Design review: an antibody Fv against an actinomycete carrier domain-containing protein

The starting design was an antibody Fv whose heavy and light chains both sat against a largely helical surface of a carrier domain-containing protein from Actinomycetes. All structures and changes in binding described here were predicted by computation, and none was measured.

Target sequence, possibly one domain of the protein: MCEPLTLDGVRAAVAELLYQEPSAVDDGADLLAEGLDSVRILSLVERWRQNGAQVSFLELAERPTVAAWWLLLSARLPGDDRG

Starting design: VH: QVQLKQSGPGLVQPGGSLSITCTVSGFSLTDYSVHWVRQSPGKGLEWLGVILSGGSTEYNTPFTSRLSINKDNSKSQVFFKMNSLQSNDTAIYYCARTAGPIISLMGYWGQGTLVTVSA VL: DIQMTQSPVILSVSPGERVSFSCRASQSIVFYVHWYQQRTNGSPRLLIKYASTLVSGIPSRFSGSGSGTDFTLSINSVESEDIADYYCQQLYNLPLTFGAGTKLELK

This is the structural model for those sequences.
């Protein structure tokens, strides 16, 4: 079974790619302006798809913030009755 | 009301350059991406590239050496420029905005610009 | 590149009939398919997003289904205004790609 994707997991992945501590990640910051490029976004798409996420490159690139990415990813989690 | 209006039709000589301006209204280019698609009898609908809301671009690989997409957010204009046109570049060229804030659903299309490359 | 194969090339039906358009992807695209209508001399018009979600303002006679590689657009009772070309498009990977289209005509 794939591990559940979490907001903290999204922050950690972004922090890794930006060479930052997770606590330094601003969920509202424009990740392209912070230095995240197309290659790194594509690597996240591939990583998250391997974990079962339903995501595409353009979806991430359209609104490149941790908050927007989590909103997208959490709406699509398997068994999204989360209650 | 979301609208995309494209500059008028063009006749291009072989080897020449194509410039199309897509003027948008009813939304901000800082919030939405704009795609370019062309349509020809031989190849149908063909995605050319996108300029993202932040200004970054992605191009379809065959076009990377001769296509440039730029924009002016304050003028609500997107600029499409392609060089080295040949007869097989004859097509209707469209700009299109995404339907929603997150994804590349091409929900709002310009009227199209017929571009003819004279033989 | 992901290839999108539409069939048939032409559908000829009588008004009021149900019609279905087929689209097959060369690899799984989960639900990342959109359907467009294009009337003669018109721009493409988005009908269905994400395989099955009807776009606001599109008549309820249109529906979409499928996942993975096989997708279907349906019109449950064809009207004369539905004469057009219909295209599927994948949005799973760049480059974005379209099917070659299916022409709907009335007999």
């Amino acid at each position: 079974m794939c591990e559940p994707l979490t907001l903290d997991g999204v922050r950690a992945a972004v922090a890794e790619l930006l060479y930052q501590e997770p606590s330094a990640v601003d969920d509202g910051a424009d990740l392209l302006a912070e230095g995240l490029d197309s290659v790194r976004i594509l690597s996240l798409v591939e990583r998250w798809r391997q974990n079962g996420a339903q995501v595409s490159f353009l979806e991430l690139a359209e609104r490149p913030t941790v908050a927007a990415w989590w909103l997208l990813l959490s709406a699509r989690l398997p068994g999204d009755d989360r209650g | 009301q979301v609208q995309l209006k494209q500059s008028g039709p063009g006749l291009v000589q072989p080897g020449g350059s194509l410039s199309i301006t897509c003027t948008v209204s009813g939304f901000s280019l800082t919030d939405y991406s704009v795609h370019w698609v062309r349509q020809s009898p031989g190849k149908g609908l063909e995605w050319l590239g996108v300029i993202l809301s932040g200004g970054s671009t992605e191009y379809n690989t065959p076009f990377t050496s001769r296509l440039s997409i730029n924009k002016d957010n304050s003028k609500s204009q997107v600029f499409f420029k392609m060089n080295s046109l040949q007869s097989n570049d004859t097509a209707i060229y469209y700009c299109a905005r995404t339907a929603g804030p997150i994804i590349s659903l091409m929900g709002y299309w310009g009227q199209g610009t017929l571009v003819t490359v004279s033989a | 590149d992901i290839q999108m194969t539409q069939s048939p090339v032409i559908l000829s039906v009588s008004p009021g009939e149900r019609v279905s358009f087929s689209c097959r992807a060369s690899q799984s695209i989960v639900f990342y398919v959109h359907w467009y209508q294009q009337r003669t001399n018109g721009s493409p018009r988005l009908l269905i997003k994400y395989a099955s979600t009807l776009v606001s303002g599109i008549p309820s006679r249109f529906s979409g289904s499928g996942s993975g590689t096989d997708f279907t657009l349906s019109i449950n009772s064809v009207e004369s205004e539905d004469i057009a070309d219909y295209y599927c498009q994948q949005l799973y990977n760049l480059p974005l790609t379209f099917g070659a289209g299916t022409k709907l005509e009335l007999k």

Binder residues carry H: or L: for the heavy or light chain, and residues without a prefix belong to the target. Numbering is sequential along each chain and follows no antibody scheme.

The light chain supplied much of the interface. In CDR-L1, L:Tyr32 lay on the target's Gln54–Ser56 loop and hydrogen-bonded to Glu59 and Arg76, with L:Val30 and L:Phe31 alongside. L:Tyr50 of CDR-L2 also bonded to Glu59. CDR-L3 held Arg49 through L:Tyr92 and L:Asn93, and covered the hydrophobic patch of Phe57 and Leu58 with L:Leu94 and L:Leu96. On the heavy side, H:Ser33 bonded to Glu62 and H:Glu58 to Ser38, while H:Leu52, H:Ile102 and H:Ser104 rested against Ala61, Leu72 and Leu58, respectively.

The first variant combined H:Ala99→Leu with L:Val30→Asp, and its predicted grip on the target was tighter than before. Position H:99, in CDR-H3, had no lasting target contact with either side chain. L:Val30 had packed against Gln54, which the aspartate only grazed, and a hydrogen bond appeared elsewhere between H:Ser53 and Glu62. The benefit may have been indirect and could not be assigned to either substitution. Both were kept, making this variant the current lead.

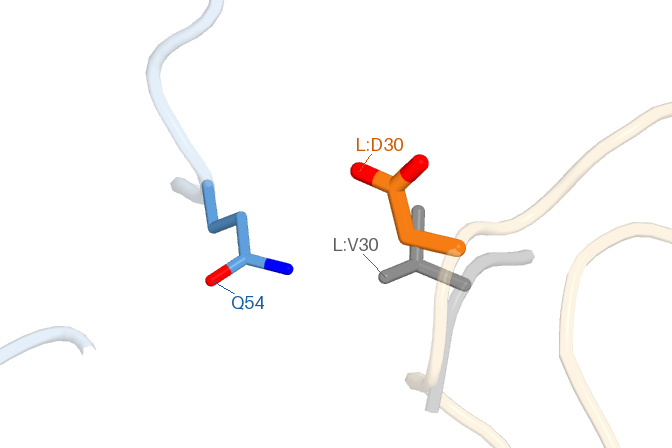
L:Val30→Asp beside Gln54, with the old side chain in gray, the new one in orange and the target in blue. Only one of the repeated predictions is pictured each time, with dashes for its possible hydrogen bonds; a bond that most other predictions lack is treated as absent in the text.

L:Tyr92→Asn seemed to hurt predicted binding severely. In CDR-L3, the tyrosine had packed against Arg49 while its backbone hydrogen-bonded to the same residue. With asparagine, the Fv could not be placed on the target with confidence. Since asparagine has the same backbone groups, the loss probably arose from the side chain, whose ring had offered the arginine a broad surface.

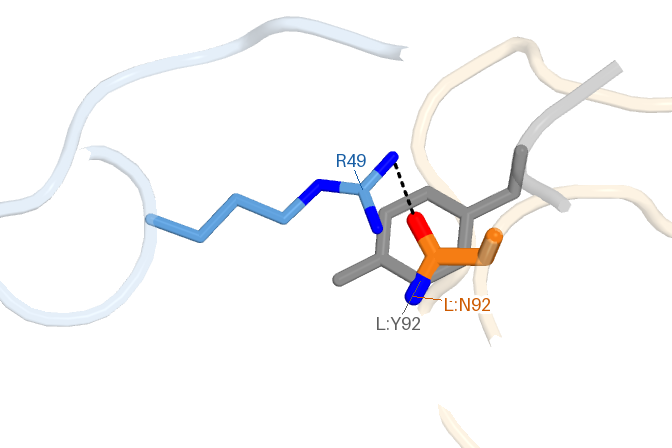
L:Tyr92→Asn with the target's Arg49.

L:Tyr32→Val made the Fv bind far worse in the prediction. The tyrosine had bonded to the backbone of Gln54 and Val55, as well as to Glu59 and Arg76, and had lain against Val55, Ser56 and Glu59. No reliable binding mode emerged for the variant. A short, branched side chain with no polar group presumably could not replace that network.

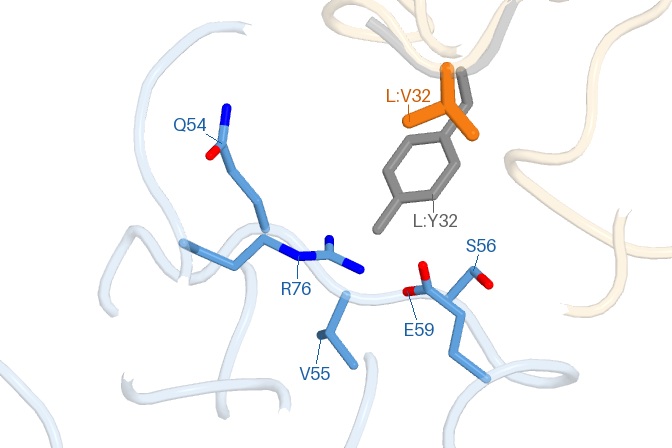
L:Tyr32→Val, laid onto the earlier design's pose, with Gln54, Val55, Ser56, Glu59 and Arg76.

When L:Leu94→Asn was evaluated, the result was a looser predicted binder than the current lead. Leucine had covered both Phe57 and Leu58, whereas asparagine kept only the Leu58 contact. The two side chains are similar in size, so the likely cost was placing a polar amide against a hydrophobic stretch of helix.

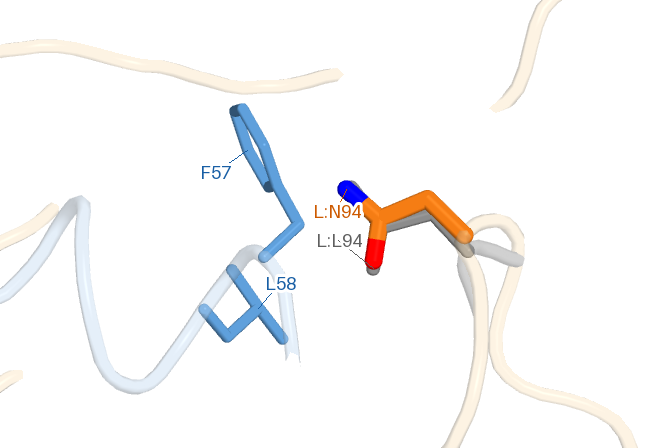
L:Leu94→Asn next to Phe57 and Leu58.

For H:Ile102→Asp together with L:Tyr92→Phe, the computed call was far worse. The isoleucine had touched Leu72 from CDR-H3, and the tyrosine had held Arg49. The variant put a charge at the first site and removed a hydroxyl from the second, but its placement was too uncertain to show what either new residue did. This pair alone could not apportion the blame.

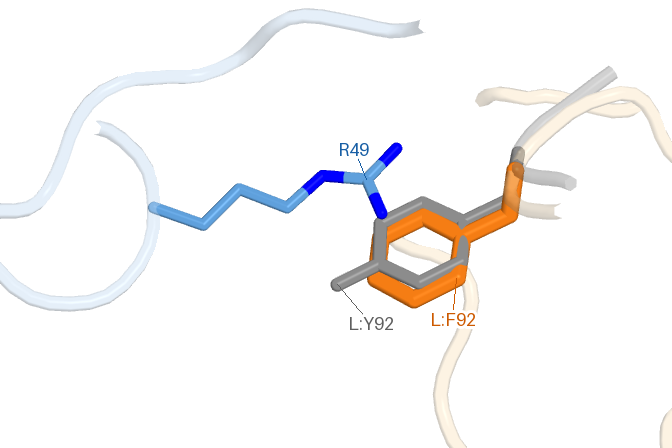
L:Tyr92→Phe beside the target's Arg49.

The H:Glu58→Asp variant's modelled grip was far looser than the current lead's. From CDR-H2, glutamate had hydrogen-bonded to Ser38 and lain against Phe57. Aspartate keeps the charge but is one methylene shorter. No dependable complex was obtained, which suggested that reach mattered here and that a negative charge alone was insufficient.

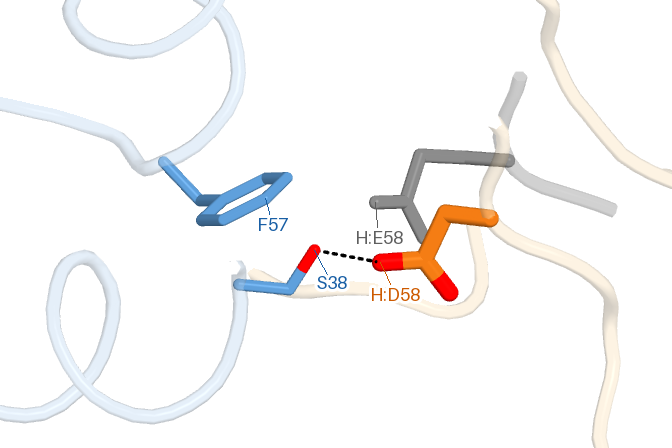
H:Glu58→Asp with Ser38 and Phe57.

At the same position, H:Glu58→Arg appeared to do great harm to predicted binding, and the Fv found no convincing orientation. Arginine has ample length, but it replaces a hydrogen-bond acceptor with a bulkier, positively charged donor. Taken with the aspartate result, this implied that the site by Ser38 suited glutamate's combination of length and carboxylate.

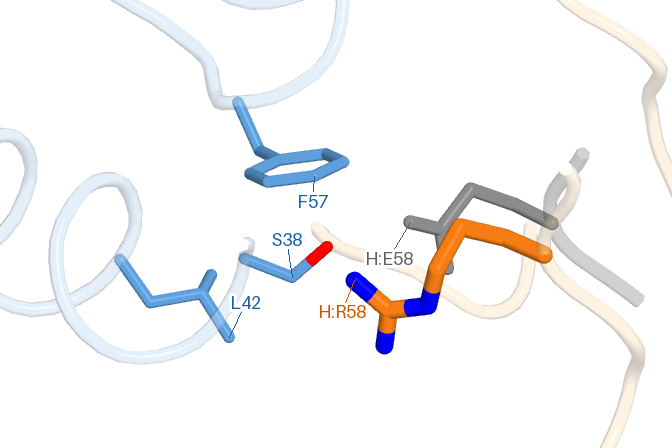
H:Glu58→Arg among Ser38, Leu42 and Phe57.

H:Pro101→Trp with L:Asn93→Tyr made the Fv a much poorer predicted binder. The CDR-H3 proline had only brushed Glu62 and Arg63, while the asparagine had hydrogen-bonded to Arg49. The new contacts could not be established. Either large ring might have crowded the interface, and removing proline might also have loosened the loop.

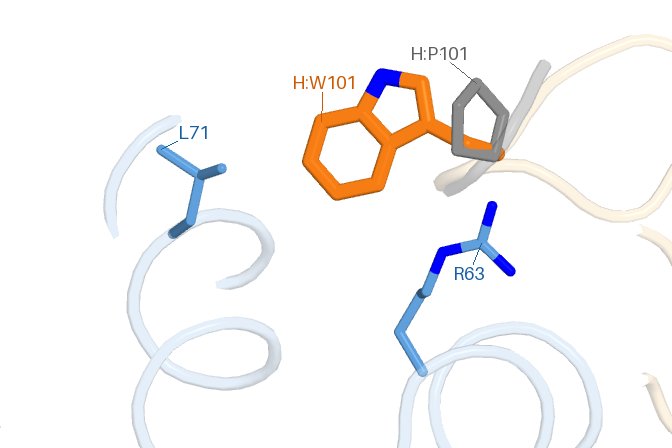
H:Pro101→Trp near Arg63 and Leu71.

Next evaluated was H:Ile102→Asp with H:Ile103→Leu, which gave a tighter predicted binder than the current lead. Position H:102 exchanged its hydrophobic contact with Leu72 for a salt bridge with Arg63. Neither residue at H:103 consistently touched the target, and the bond from H:Ser53 to Glu62 disappeared. The charge pairing was a plausible source of the gain, although the leucine may have helped shape the loop. Aspartate's acceptance here also cast suspicion on L:Tyr92→Phe in the earlier pair. Both CDR-H3 substitutions were carried forward.

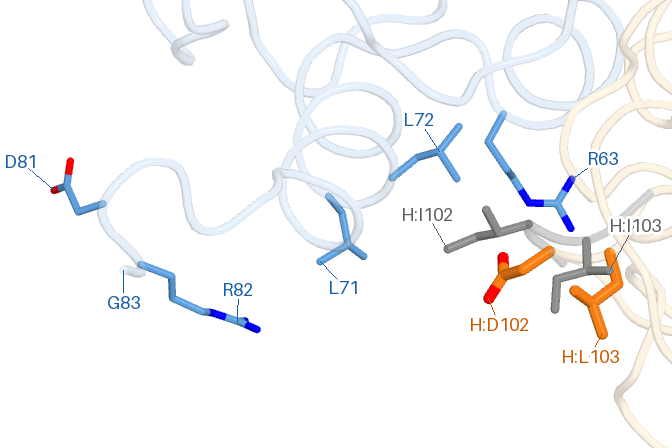
H:Ile102→Asp and H:Ile103→Leu with Arg63, Leu71, Leu72 and the target's Asp81–Gly83 tail.

On H:Ser104→Val with L:Tyr32→Val, the predicted verdict was far worse. In the current lead, the small CDR-H3 serine had fitted against Leu58 and Glu62, and the tyrosine still linked the target loop to Glu59 and Arg76. The variant had no trustworthy docked structure. Because L:Tyr32→Val had already been very damaging alone, little could be learned about valine at H:104.

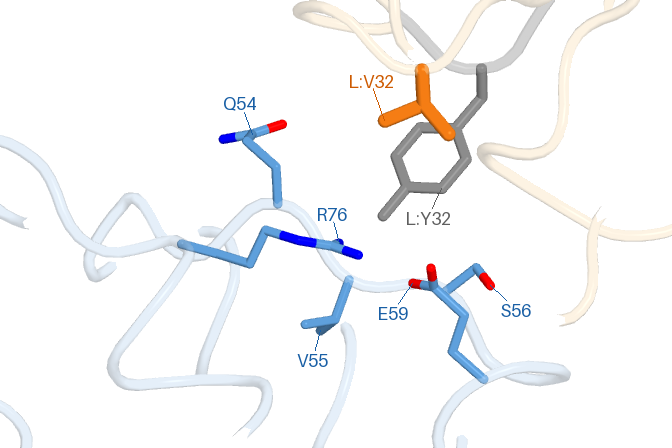
L:Tyr32→Val with the Gln54–Ser56 loop, Glu59 and Arg76.

With L:Asn93→Trp, the expected grip on the target was much looser than before. Asparagine had offered Arg49 a compact hydrogen-bonding partner, and with tryptophan the arrangement of the complex became uncertain. The indole is far larger and lacks an acceptor oxygen, so either bulk or lost bonding could explain this result.

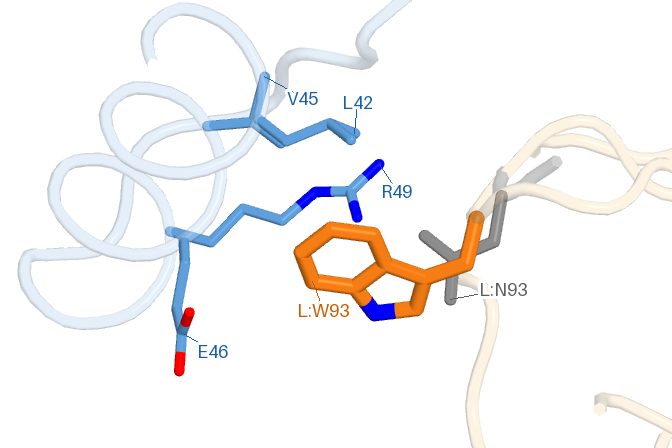
L:Asn93→Trp near Leu42, Val45, Glu46 and Arg49.

H:Leu52→Pro with H:Asp102→Glu seemed to weaken modelled binding greatly. Proline gave up the leucine's contact with Ala61 and may have distorted CDR-H2. Glutamate kept the charge at H:102, yet only skimmed Arg63 where aspartate had formed a salt bridge, perhaps because the extra length misplaced its carboxylate. Either loss could have contributed.

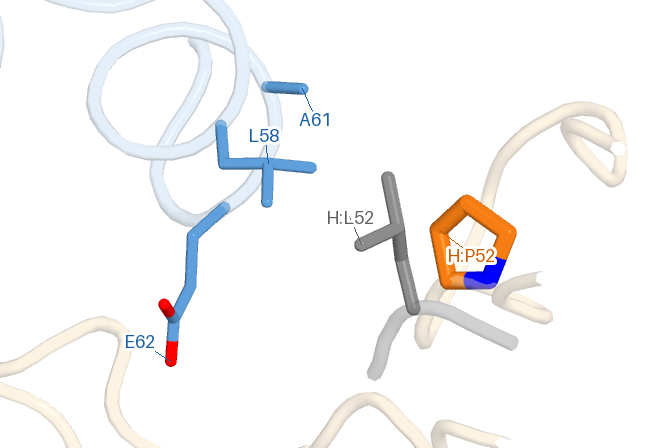
H:Leu52→Pro with Leu58, Ala61 and Glu62.

L:Tyr92→Glu with L:Leu94→Tyr made computed binding far worse and left the Fv's position unresolved. Glutamate could in principle pair with Arg49, but it lacks the ring that had rested there. Tyrosine brought extra bulk and a hydroxyl to the place where leucine had met Phe57 and Leu58. Their separate effects were unknown, though both positions had already been sensitive to single substitutions.

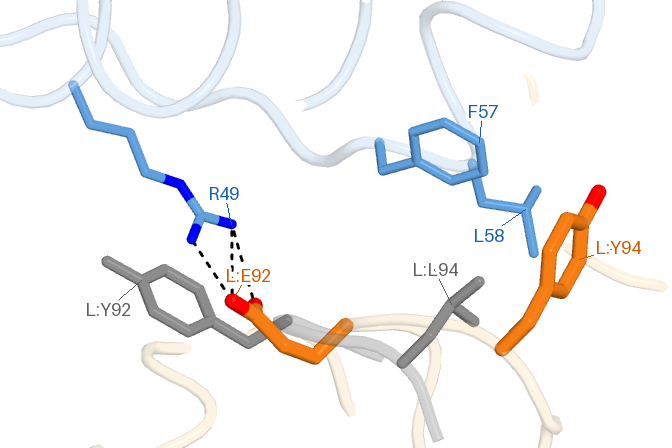
L:Leu94→Tyr and L:Tyr92→Glu with Arg49, Phe57 and Leu58.

Evaluating H:Leu52→Arg with L:Asn93→Asp gave a far looser predicted binder than the current lead. Arginine put a long, charged side chain where leucine had met the small, nonpolar Ala61. Aspartate kept roughly the shape of the asparagine bonded to Arg49 and added a complementary charge, but this did not rescue the pair. With no credible model of the complex, the cause remained open.

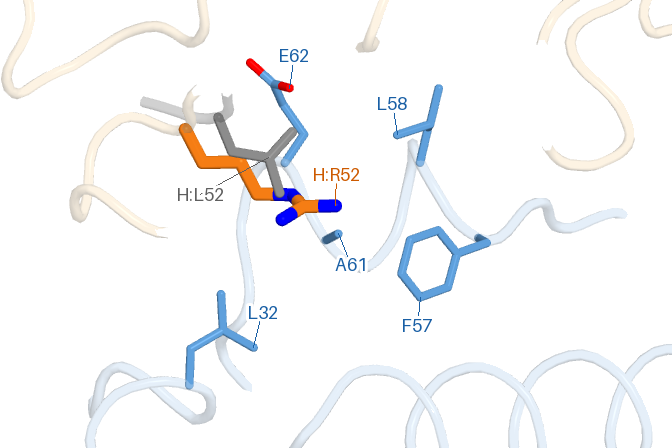
H:Leu52→Arg among the target's Leu32, Phe57, Leu58, Ala61 and Glu62.

For L:Leu91→Gln, the computed call was better. This CDR-L3 leucine had packed against Leu58, whereas glutamine made only glancing contact with Ser56, Leu58 and Glu59. Meanwhile L:Tyr32 gained a hydrogen bond to the backbone of Ser56. Glutamine's own contacts hardly explained the gain, but its amide may have suited the polar rim of the hydrophobic patch and helped the tyrosine settle. The substitution joined the current lead.

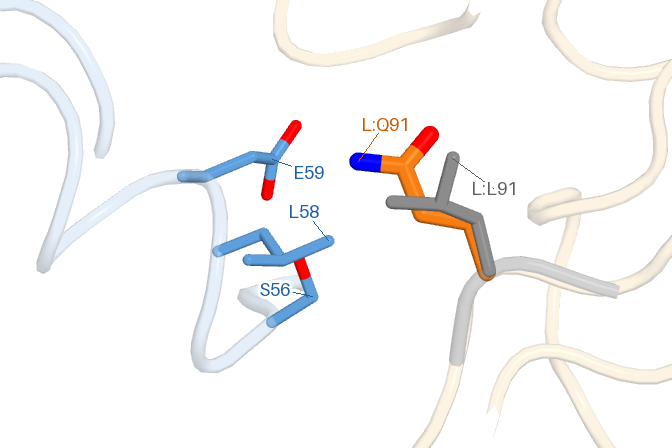
L:Leu91→Gln beside Ser56, Leu58 and Glu59.

The variant with H:Ser33→Gln and H:Pro101→Leu had a far looser predicted grip. In CDR-H1, serine's bond to Glu62 gave way to a glutamine bond to the backbone of Leu58. The proline, whose backbone now bonded to Arg63 in the current lead, became a leucine that merely brushed Glu62 and Arg63. The neighbouring H:Asp102 salt bridge also vanished, suggesting that the new bond could not repay a weakened hold on Glu62 and Arg63.

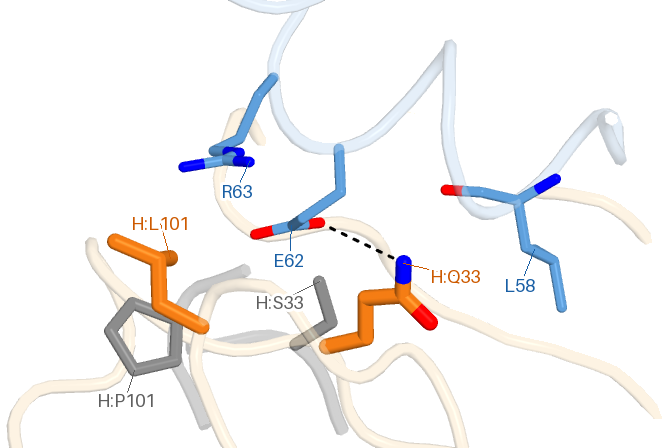
H:Ser33→Gln and H:Pro101→Leu with Leu58, Glu62 and Arg63.

H:Ser33→Asn with H:Glu58→Arg appeared to hurt predicted binding badly. The pair replaced the hydrogen-bonding partners of Glu62 and Ser38, and no well-defined complex resulted. Arginine at H:58 had caused a large loss by itself, so asparagine at H:33 could not be judged.

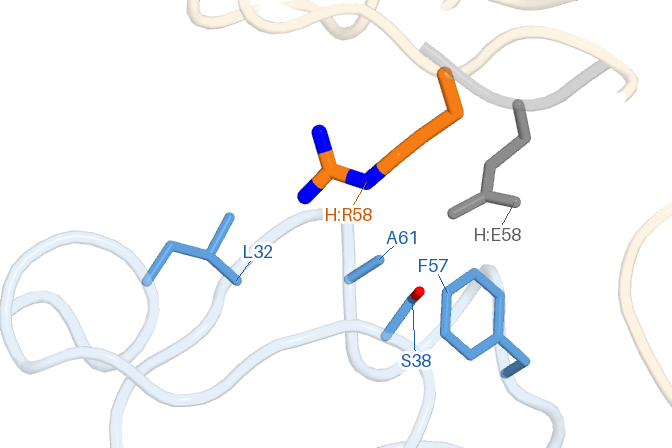
H:Glu58→Arg with the target's Leu32, Ser38, Phe57 and Ala61.

H:His35→Val with L:Tyr32→Gln made the Fv bind much worse in the model. The CDR-H1 histidine had only grazed Leu58, and valine made no stable contact. Glutamine retained bonds to Glu59 and the Gln54 backbone but lost the tyrosine's packing and its bonds to Val55, Ser56 and Arg76. Elsewhere H:Thr98 bonded to Glu62, L:Asp30 packed against Gln54 and L:Tyr50 against Glu59, while the H:Asp102 salt bridge broke. Losing the ring was a likely cause, though it was not isolated.

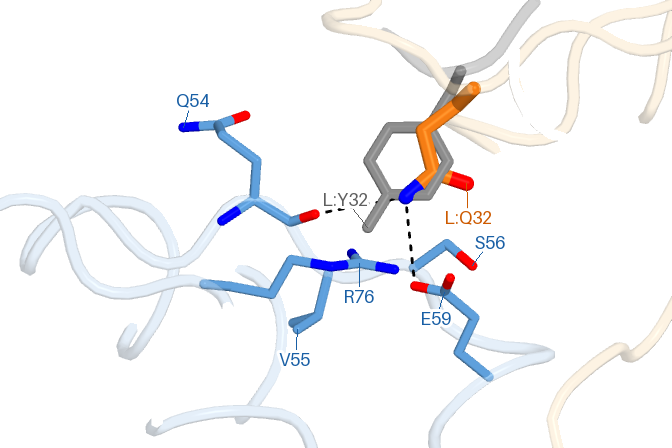
L:Tyr32→Gln with Gln54, Val55, Ser56, Glu59 and Arg76.

The best design overall carried H:Ala99→Leu, H:Ile102→Asp, H:Ile103→Leu, L:Val30→Asp and L:Leu91→Gln. It was predicted to bind far better than the starting design, with moderate confidence in the modelled interface.

Final design: VH: QVQLKQSGPGLVQPGGSLSITCTVSGFSLTDYSVHWVRQSPGKGLEWLGVILSGGSTEYNTPFTSRLSINKDNSKSQVFFKMNSLQSNDTAIYYCARTLGPDLSLMGYWGQGTLVTVSA VL: DIQMTQSPVILSVSPGERVSFSCRASQSIDFYVHWYQQRTNGSPRLLIKYASTLVSGIPSRFSGSGSGTDFTLSINSVESEDIADYYCQQQYNLPLTFGAGTKLELK

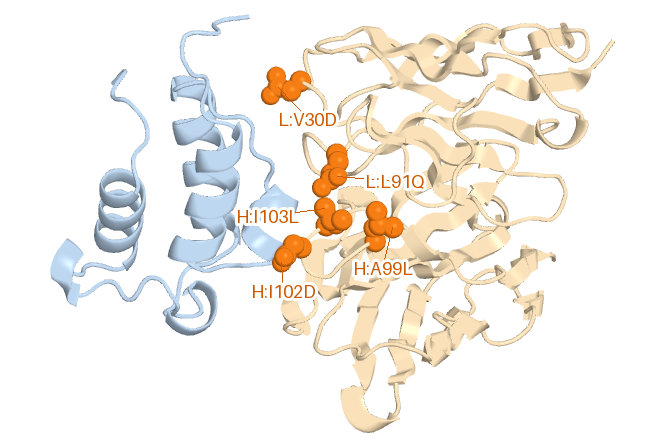
The whole final complex, with the target in pale blue, the binder in pale orange and side chains that differ from the start as orange spheres.

On the light chain, the predictions favored tyrosine at L:32, combining ring packing with hydrogen bonds across the Gln54–Ser56 loop, Glu59 and Arg76. Arg49 was best served by tyrosine at L:92 and a compact asparagine at L:93. Phe57 and Leu58 called for aliphatic cover from L:Leu94, while polar glutamine was preferred at nearby L:91, the only gain traced to a single substitution. L:Phe31, L:Tyr50 and L:Leu96 also lined the interface but were never varied.

On the heavy chain, the predictions favored acids of the appropriate length: glutamate at H:58 for Ser38 and, on evidence from paired substitutions, aspartate at H:102 for Arg63. Paired substitutions likewise gave tentative support to keeping a small hydrogen-bonding serine at H:33, a hydrophobic leucine at H:52 and proline at H:101. The changes to avoid were removing either tested light-chain tyrosine, putting a large aromatic at L:93, making L:94 polar, and shortening H:Glu58 or reversing its charge.